A protein surface built from helix, strand and loop presents a binder with a mixed chemical problem: nonpolar groups must be covered without crowding, and polar groups that lose their water need new partners. Here the surface belongs to a NIL domain-containing protein from Cyanophyceae, and the binder is a helical miniprotein of 90 residues. All structures are predicted, and every verdict on binding is computed from their interfaces rather than measured.

The target sequence is: MTNNNSLTKRIRLRIPKDYHQEPVISRLVSEYGVTVNITAAILGANAVGDGWFDLELQGTDTQIQSALSYLDELSLQVWDDTNQGNW

The starting binder is: SNEEENEIMESAITILKVLSTVLNYESESLEKVIKYAEEFKKTRSKKVLKEVIKNLEKLIEELKKEEKFSLFVDVLEAILFQIKKILKKL

Computed backbone of the complex, before any changes:
């Protein structure tokens, strides 16, 4: 029997400090079915300033692409050149 | 797999260390989540995972009292969701 293929996509995500529209990272998990691993977080002192998160998204290609499209629809800044294996 | 479960535990530990070392947040529930997350990686104990969940839920409720932690709440709720999925598989 073959298991479902799981791909990993590494991104850096900026969530503005005053972003109130929705819990973005929770929705990646709950709505888009990807596994999200947080490998780094950069926040100012006393939670002042934007949140920058280095994330690994794990899931099928379709799940990852849907998650990325969601972030794009929110106009959030996403950097996907944090992939260690440049092609 | 155990590797995927360990990565989820490491995500929790990473975020909580930022909370404690960068933001100087101190809480019994925070310390217990780190403790039990490390123990789960070693033991794979269902009991230990339930302690992770219990203390993570307490921590999230503490953080919700202040709006400045809203990004941490978002991240921790994502982690909690994933940990609950691990529990269902045990």
């Amino acid at each position: 029997m073959t298991n479902n293929n799981s791909l990993t996509k590494r991104i850096r995500l900026r969530i503005p400090k005053d972003y109130h529209q929705e819990p973005v990272i929770s929705r990646l998990v709950s709505e888009y079915g990807v596994t999200v691993n947080i490998t780094a977080a950069i926040l100012g002192a006393n939670a002042v300033g934007d949140g920058w998160f280095d994330l690994e998204l794990q899931g099928t290609d379709t799940q990852i692409q849907s998650a990325l499209s969601y972030l794009d629809e929110l106009s959030l800044q996403v950097w996907d050149d944090t992939n260690q294996g440049n092609w | 797999s155990n590797e995927e479960e360990n990565e989820i535990m490491e995500s929790a530990i990473t975020i909580l260390k930022v909370l404690s070392t960068v933001l100087n947040y101190e809480s019994e529930s925070l310390e217990k989540v780190i403790k039990y997350a490390e123990e789960f990686k070693k033991t794979r104990s269902k009991k230990v995972l339930k302690e992770v969940i219990k203390n993570l839920e307490k921590l999230i409720e503490e953080l919700k009292k202040e709006e400045k932690f809203s990004l941490f709440v978002d991240v921790l709720e994502a982690i909690l969701f994933q940990i609950k999925k691990i529990l269902k598989k045990l």

Each candidate is made from, and compared with, the best design so far, called the baseline.

The first candidate combines L71F and D74I in the binder's fourth helix. L71 rests against target I15, while D74 lies against target P23 and I25 and hydrogen bonds to the backbone of V24, I25 and S26 and to the S26 side chain. By the model, this pair is far less likely to bind. No reliable complex emerges. Isoleucine cannot reproduce the carboxylate's hydrogen bonds, a plausible cause, although the two changes are not separated.

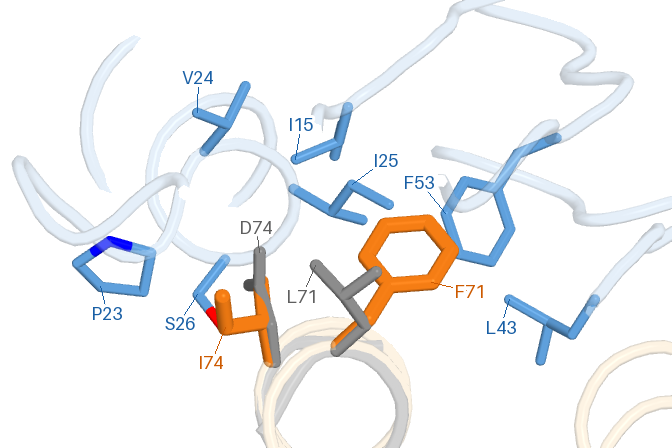
L71F and D74I overlaid on the baseline pose near target I15 and P23 to S26, with old side chains gray, new ones orange and target residues blue. The close-ups each come from a single predicted structure, whose polar contacts are dashed; only those that persist from model to model count as bonds in the text.

T14V and A78K are tried together. T14, in the binder's first helix, grazes target I38, T39 and A40, and A78, in the fourth, nestles against target I25 and V29. Predicted binding becomes much less likely, and the binder has no well-defined placement. A long, charged lysine probably suits those nonpolar neighbours poorly, but valine may share the blame.

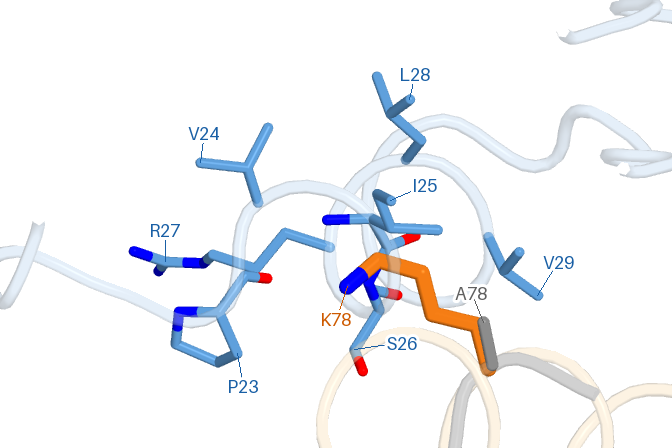
A78K superimposed on the baseline pose, with target I25, S26 and V29.

A78F alone puts an aromatic ring in place of the methyl group that meets target I25 and V29. The model finds this candidate far less likely to bind and cannot place it with confidence. Since phenylalanine is nonpolar, its bulk is the likely difficulty.

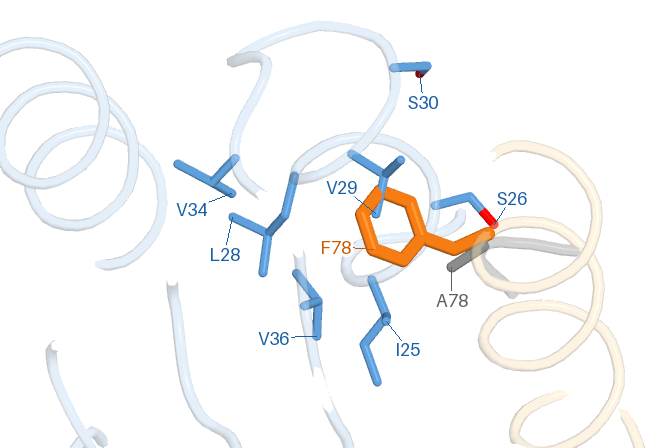
A78F laid over the baseline pose among target I25, V29, V34 and V36.

A78L offers the same target residues, I25 and V29, a more flexible aliphatic group. It too is much less likely to bind in the prediction, with no dependable contacts to examine. Even leucine seems to exceed the room available between the binder and target helices.

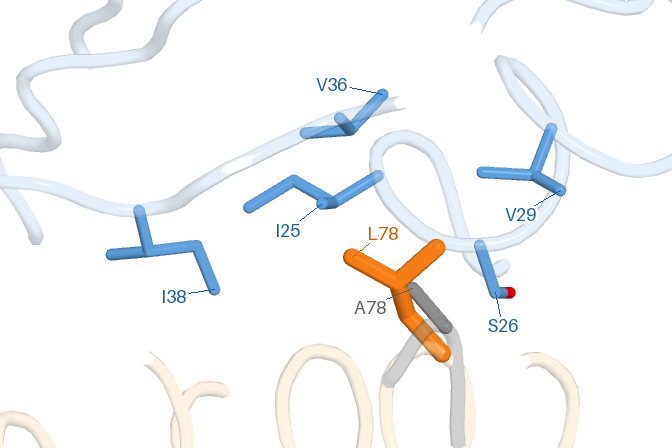
A78L beside target I25, V29, V36 and I38.

In the binder's first helix, S11V replaces a serine that touches target I38 and hydrogen bonds to its backbone. The computed likelihood of binding falls sharply, leaving the arrangement of the chains uncertain. Valine removes the hydroxyl and adds a branch, so it may both crowd the target strand and deprive a backbone group of its partner.

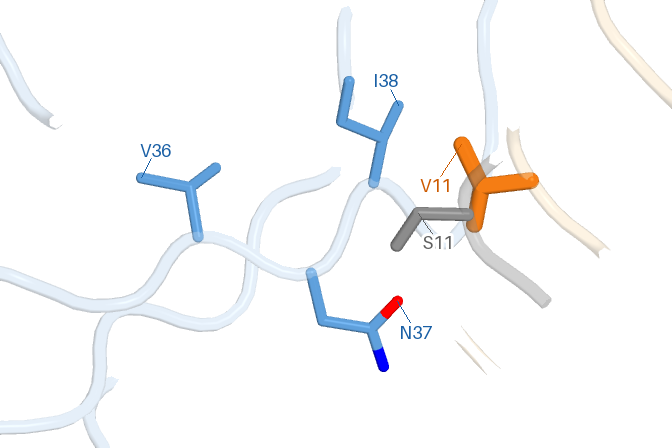
S11V next to target V36, N37 and I38.

E77D shortens a fourth-helix glutamate that only brushes target S26. By the model, binding is about as likely as before, and the baseline is retained. Aspartate makes the same marginal contact, suggesting that little depends on the reach of this side chain.

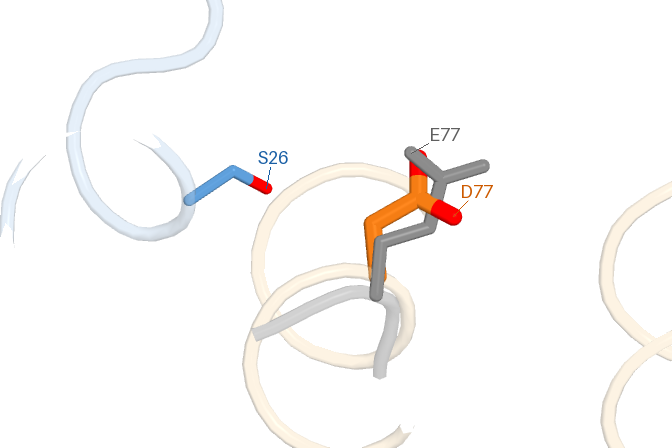
E77D and target S26.

Q82N also removes one methylene, here from a glutamine that lies across target V29 and T35 and hydrogen bonds to the backbone of V36. The result is far less likely to bind, according to the model, which settles on no convincing complex. The amide survives but presumably can no longer reach the strand.

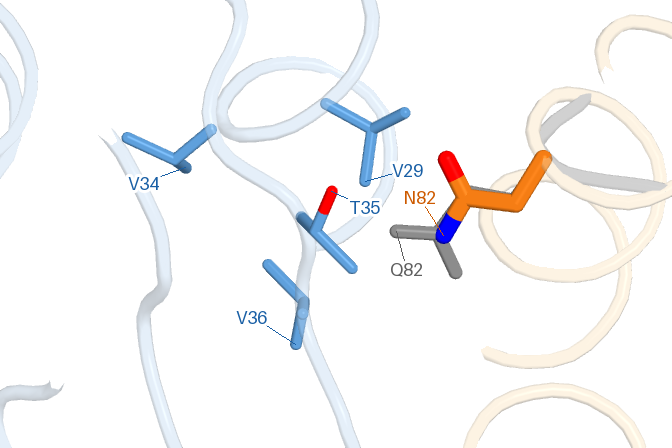
Q82N overlaid on the baseline pose, with target V29, T35 and V36.

A78S adds just a hydroxyl to the alanine facing target I25 and V29. Modelled binding is much less likely, and no trustworthy interface forms. Burying a polar group between hydrocarbon side chains is probably costly; taken with the larger replacements, this suggests that the position must be both small and nonpolar.

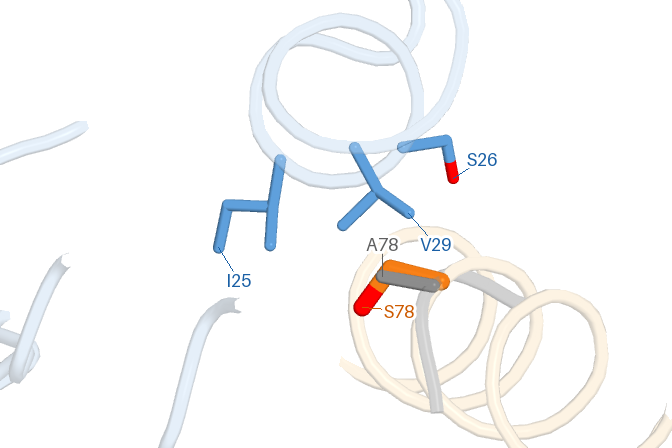
A78S facing target I25, S26 and V29.

S11H exchanges the serine bonded to the backbone of target I38 for another residue capable of hydrogen bonding. The model rates it far less likely to bind and leaves its position unresolved. As with valine, size may matter: an imidazole ring can hardly put a polar atom where the short serine does.

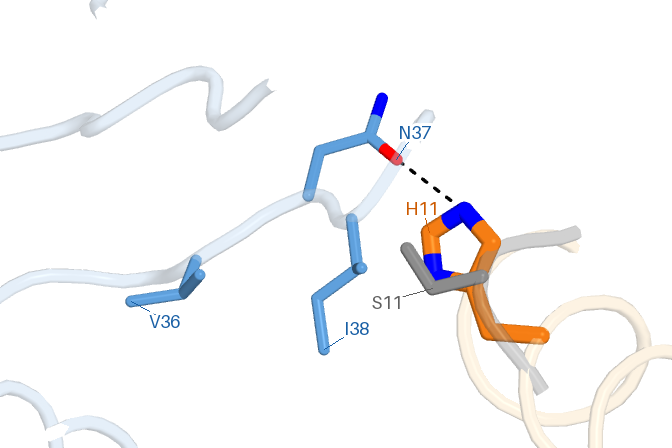
S11H alongside target V36, N37 and I38.

Another candidate pairs E7M with L71F. Binder E7 hydrogen bonds to target N37 and Q58, though it sits near the like charge of target E56, and binder L71 contacts target I15. This combination is less likely to bind, by the model, and its geometry is uncertain. Lost hydrogen bonds may outweigh any relief from repulsion, or the ring may fit badly; neither change is tested alone.

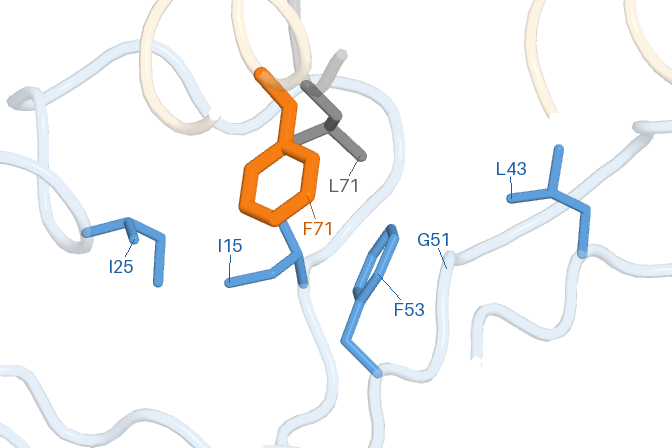
L71F among target I15, I25, L43 and F53.

D74T, on its own, replaces the aspartate that hydrogen bonds to the target backbone from V24 to S26. Binding becomes far less likely in the model, with no credible complex. Those target residues begin a helix, where exposed amide groups generally welcome a negative charge, and a neutral threonine is probably a poor substitute for this cap.

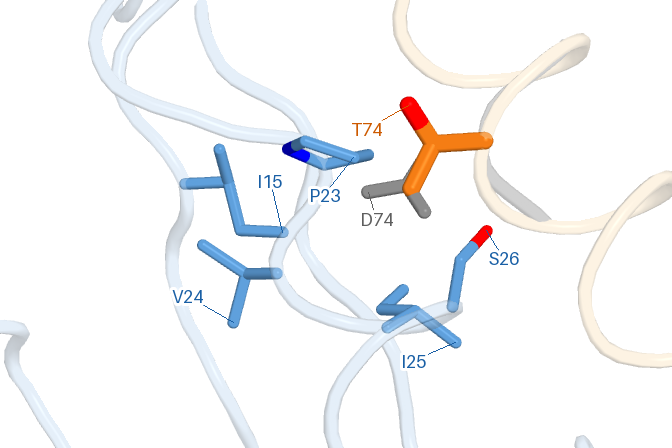
D74T superimposed on the baseline pose beside target P23 to S26.

Q82K substitutes lysine for the glutamine that touches target V29 and T35 and hydrogen bonds to the V36 backbone. In the model this candidate is much less likely to bind, and its contacts cannot be assigned with confidence. Lysine is long enough, but it carries a charge and can only donate hydrogen bonds, whereas an amide also accepts them. Read alongside Q82N, the result suggests that the strand needs both glutamine's length and its end group.

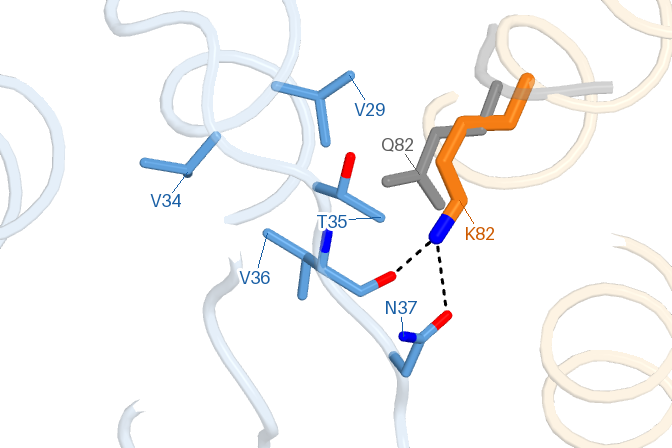
Q82K beside target V29, T35 and V36.

V18E accompanies D74S, altering a first-helix valine that skims target A41 and L43 along with the binder aspartate that caps the target helix. The prediction makes this candidate much less likely to bind and supplies no reliable contacts. Loss of the carboxylate would agree with D74T, though a new charge near target L43 could also contribute.

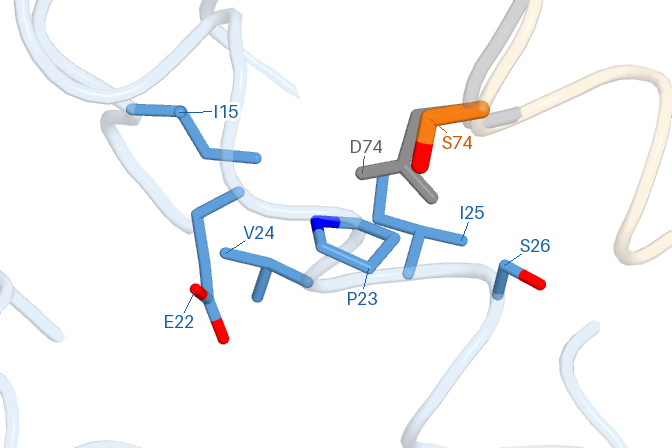
D74S near target P23, V24, I25 and S26.

T14I makes the threonine at the fringe of target I38, T39 and A40 larger and nonpolar. By the model, the candidate is far more likely to bind, and it becomes the baseline. Isoleucine now packs against I38 and T39, apparently turning a glancing approach into useful buried surface. The earlier T14V says little about this preference because it comes with A78K.

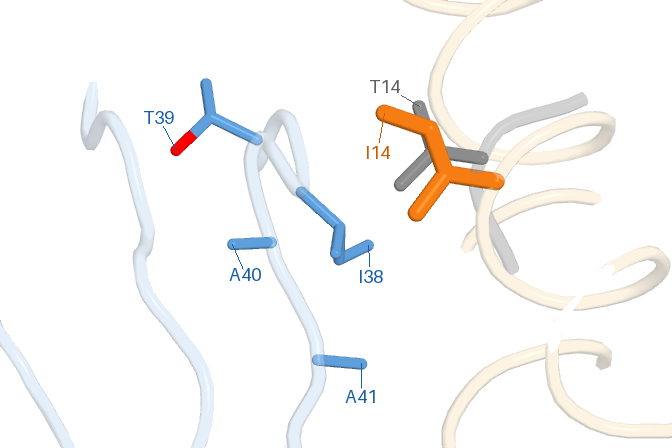
T14I with target I38, T39, A40 and A41.

L49A and K68E are introduced together into the design carrying T14I. L49, in the binder's third helix, has no consistent contact with the target, and K68, in a loop, only just reaches target A47. The pair is more likely to bind, by the model, and both changes are carried forward. Neither new residue holds a steady contact with the target, so the interface does not explain the gain, and it cannot be assigned to either change alone.

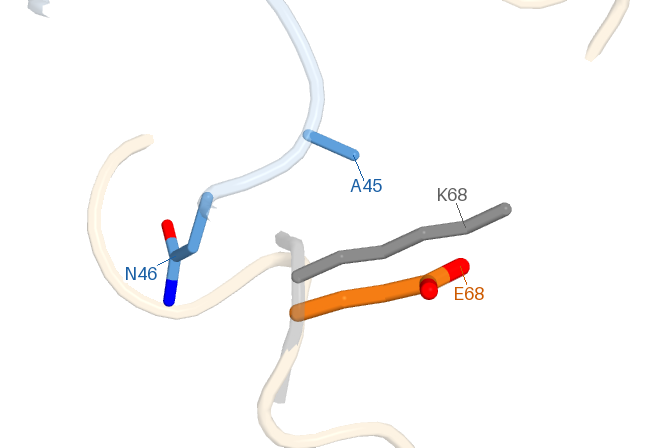
K68E near target A45 and N46.

I15F enlarges a residue of the binder's first helix that rests on target I38. The model judges this candidate more likely to bind, making it the new baseline. Phenylalanine keeps the contact with I38 and extends to target L43 and F53, so the ring probably fills a nonpolar hollow that isoleucine only partly occupies. Its neighbours adjust as well: binder S11 now lies against target N37, and binder V22 meets target L43 and G44, while binder E7 gives up its hydrogen bond to N37.

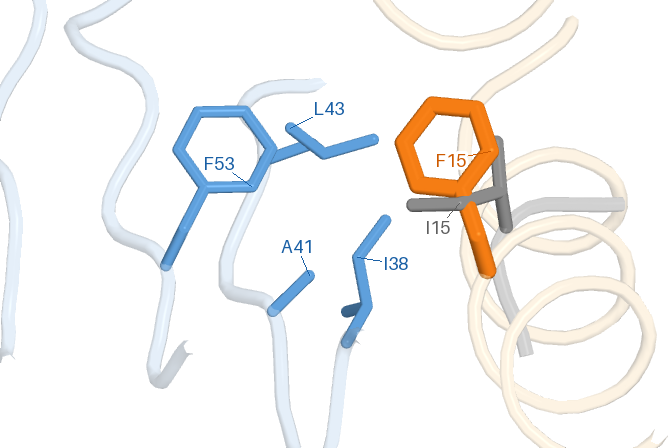
I15F among target I38, A41, L43 and F53.

S11Y returns to the serine that, in this baseline, touches target N37 and I38 and hydrogen bonds to the I38 backbone. Computed binding is far less likely, and serine stays. Tyrosine contacts target N37, I38 and T39, but the backbone hydrogen bond is gone. Binder I14 also loses target T39, and binder F15 loses target I38 and L43, although binder L23 gains target N46 and A47 and binder V75 gains target I38. The ring seems to lever this part of the first helix off the strand, consistent with the crowding suspected for valine and histidine.

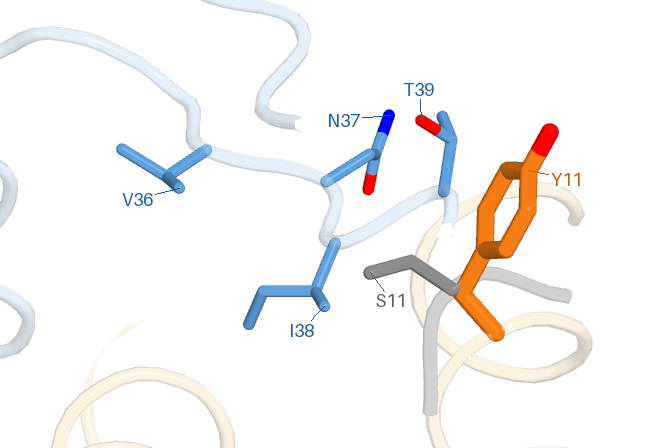
S11Y alongside target V36, N37, I38 and T39.

L71M puts an unbranched side chain in place of the leucine that now contacts target I15 and F53. The candidate is about as likely to bind as the baseline, by the model, and the change is not kept. Methionine retains both partners and adds target G51. Nearby, binder S70 gains a hydrogen bond to target H20, while binder F69 loses its contact with target N46. These differences may roughly cancel, leaving the two aliphatic residues similarly suited to the site.

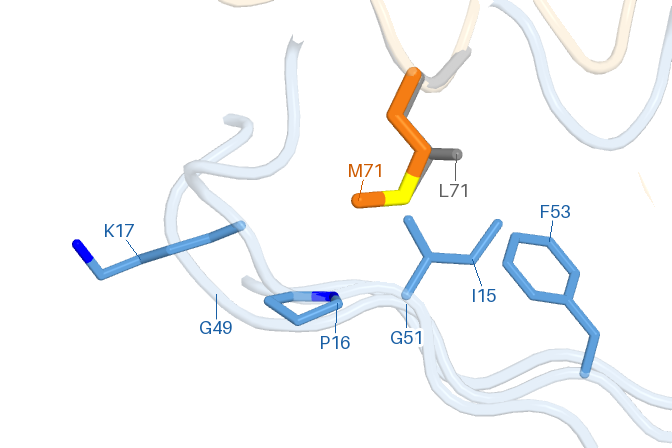
L71M next to target I15, G51 and F53.

The best design of the series therefore carries T14I, I15F, L49A and K68E. By the model it is far more likely to bind than the starting binder, and its interface is predicted with confidence.

Its sequence is: SNEEENEIMESAIIFLKVLSTVLNYESESLEKVIKYAEEFKKTRSKKVAKEVIKNLEKLIEELKKEEEFSLFVDVLEAILFQIKKILKKL

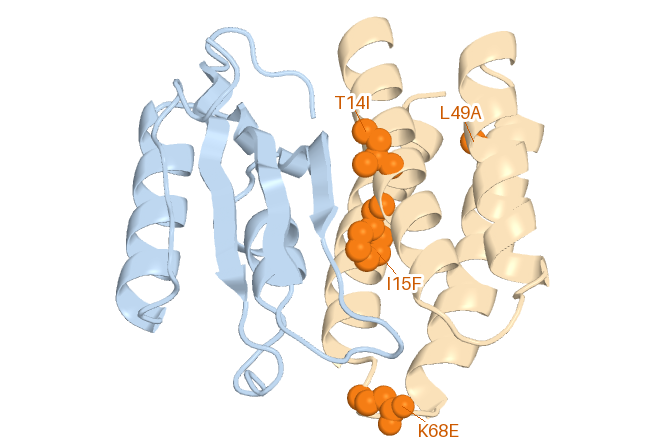
The whole final complex, with the target pale blue, the binder pale orange and the side chains changed by T14I, I15F, L49A and K68E shown as orange spheres.

The predictions favor a binder that combines nonpolar packing with precisely placed hydrogen bonds to the target backbone. On the binder, this means aspartate at 74 to cap the target helix at V24 to S26, serine at 11 to meet the backbone of target I38, and glutamine at 82 to reach that of target V36. Position 78, pressed against target I25 and V29, favors alanine over both larger and more polar residues. Extra nonpolar bulk is favored in the first helix, with isoleucine at 14 against the target strand around T39 and phenylalanine at 15 across target I38, L43 and F53. There is some latitude at binder position 71, where leucine and methionine fare alike, and at 77, where either acid serves. A49 and E68 are favored as a pair, for reasons the contacts do not reveal. The changes to avoid, according to the model, are enlarging binder positions 11 or 78, making 78 polar, removing the carboxylate at 74, and shortening or charging the side chain at 82.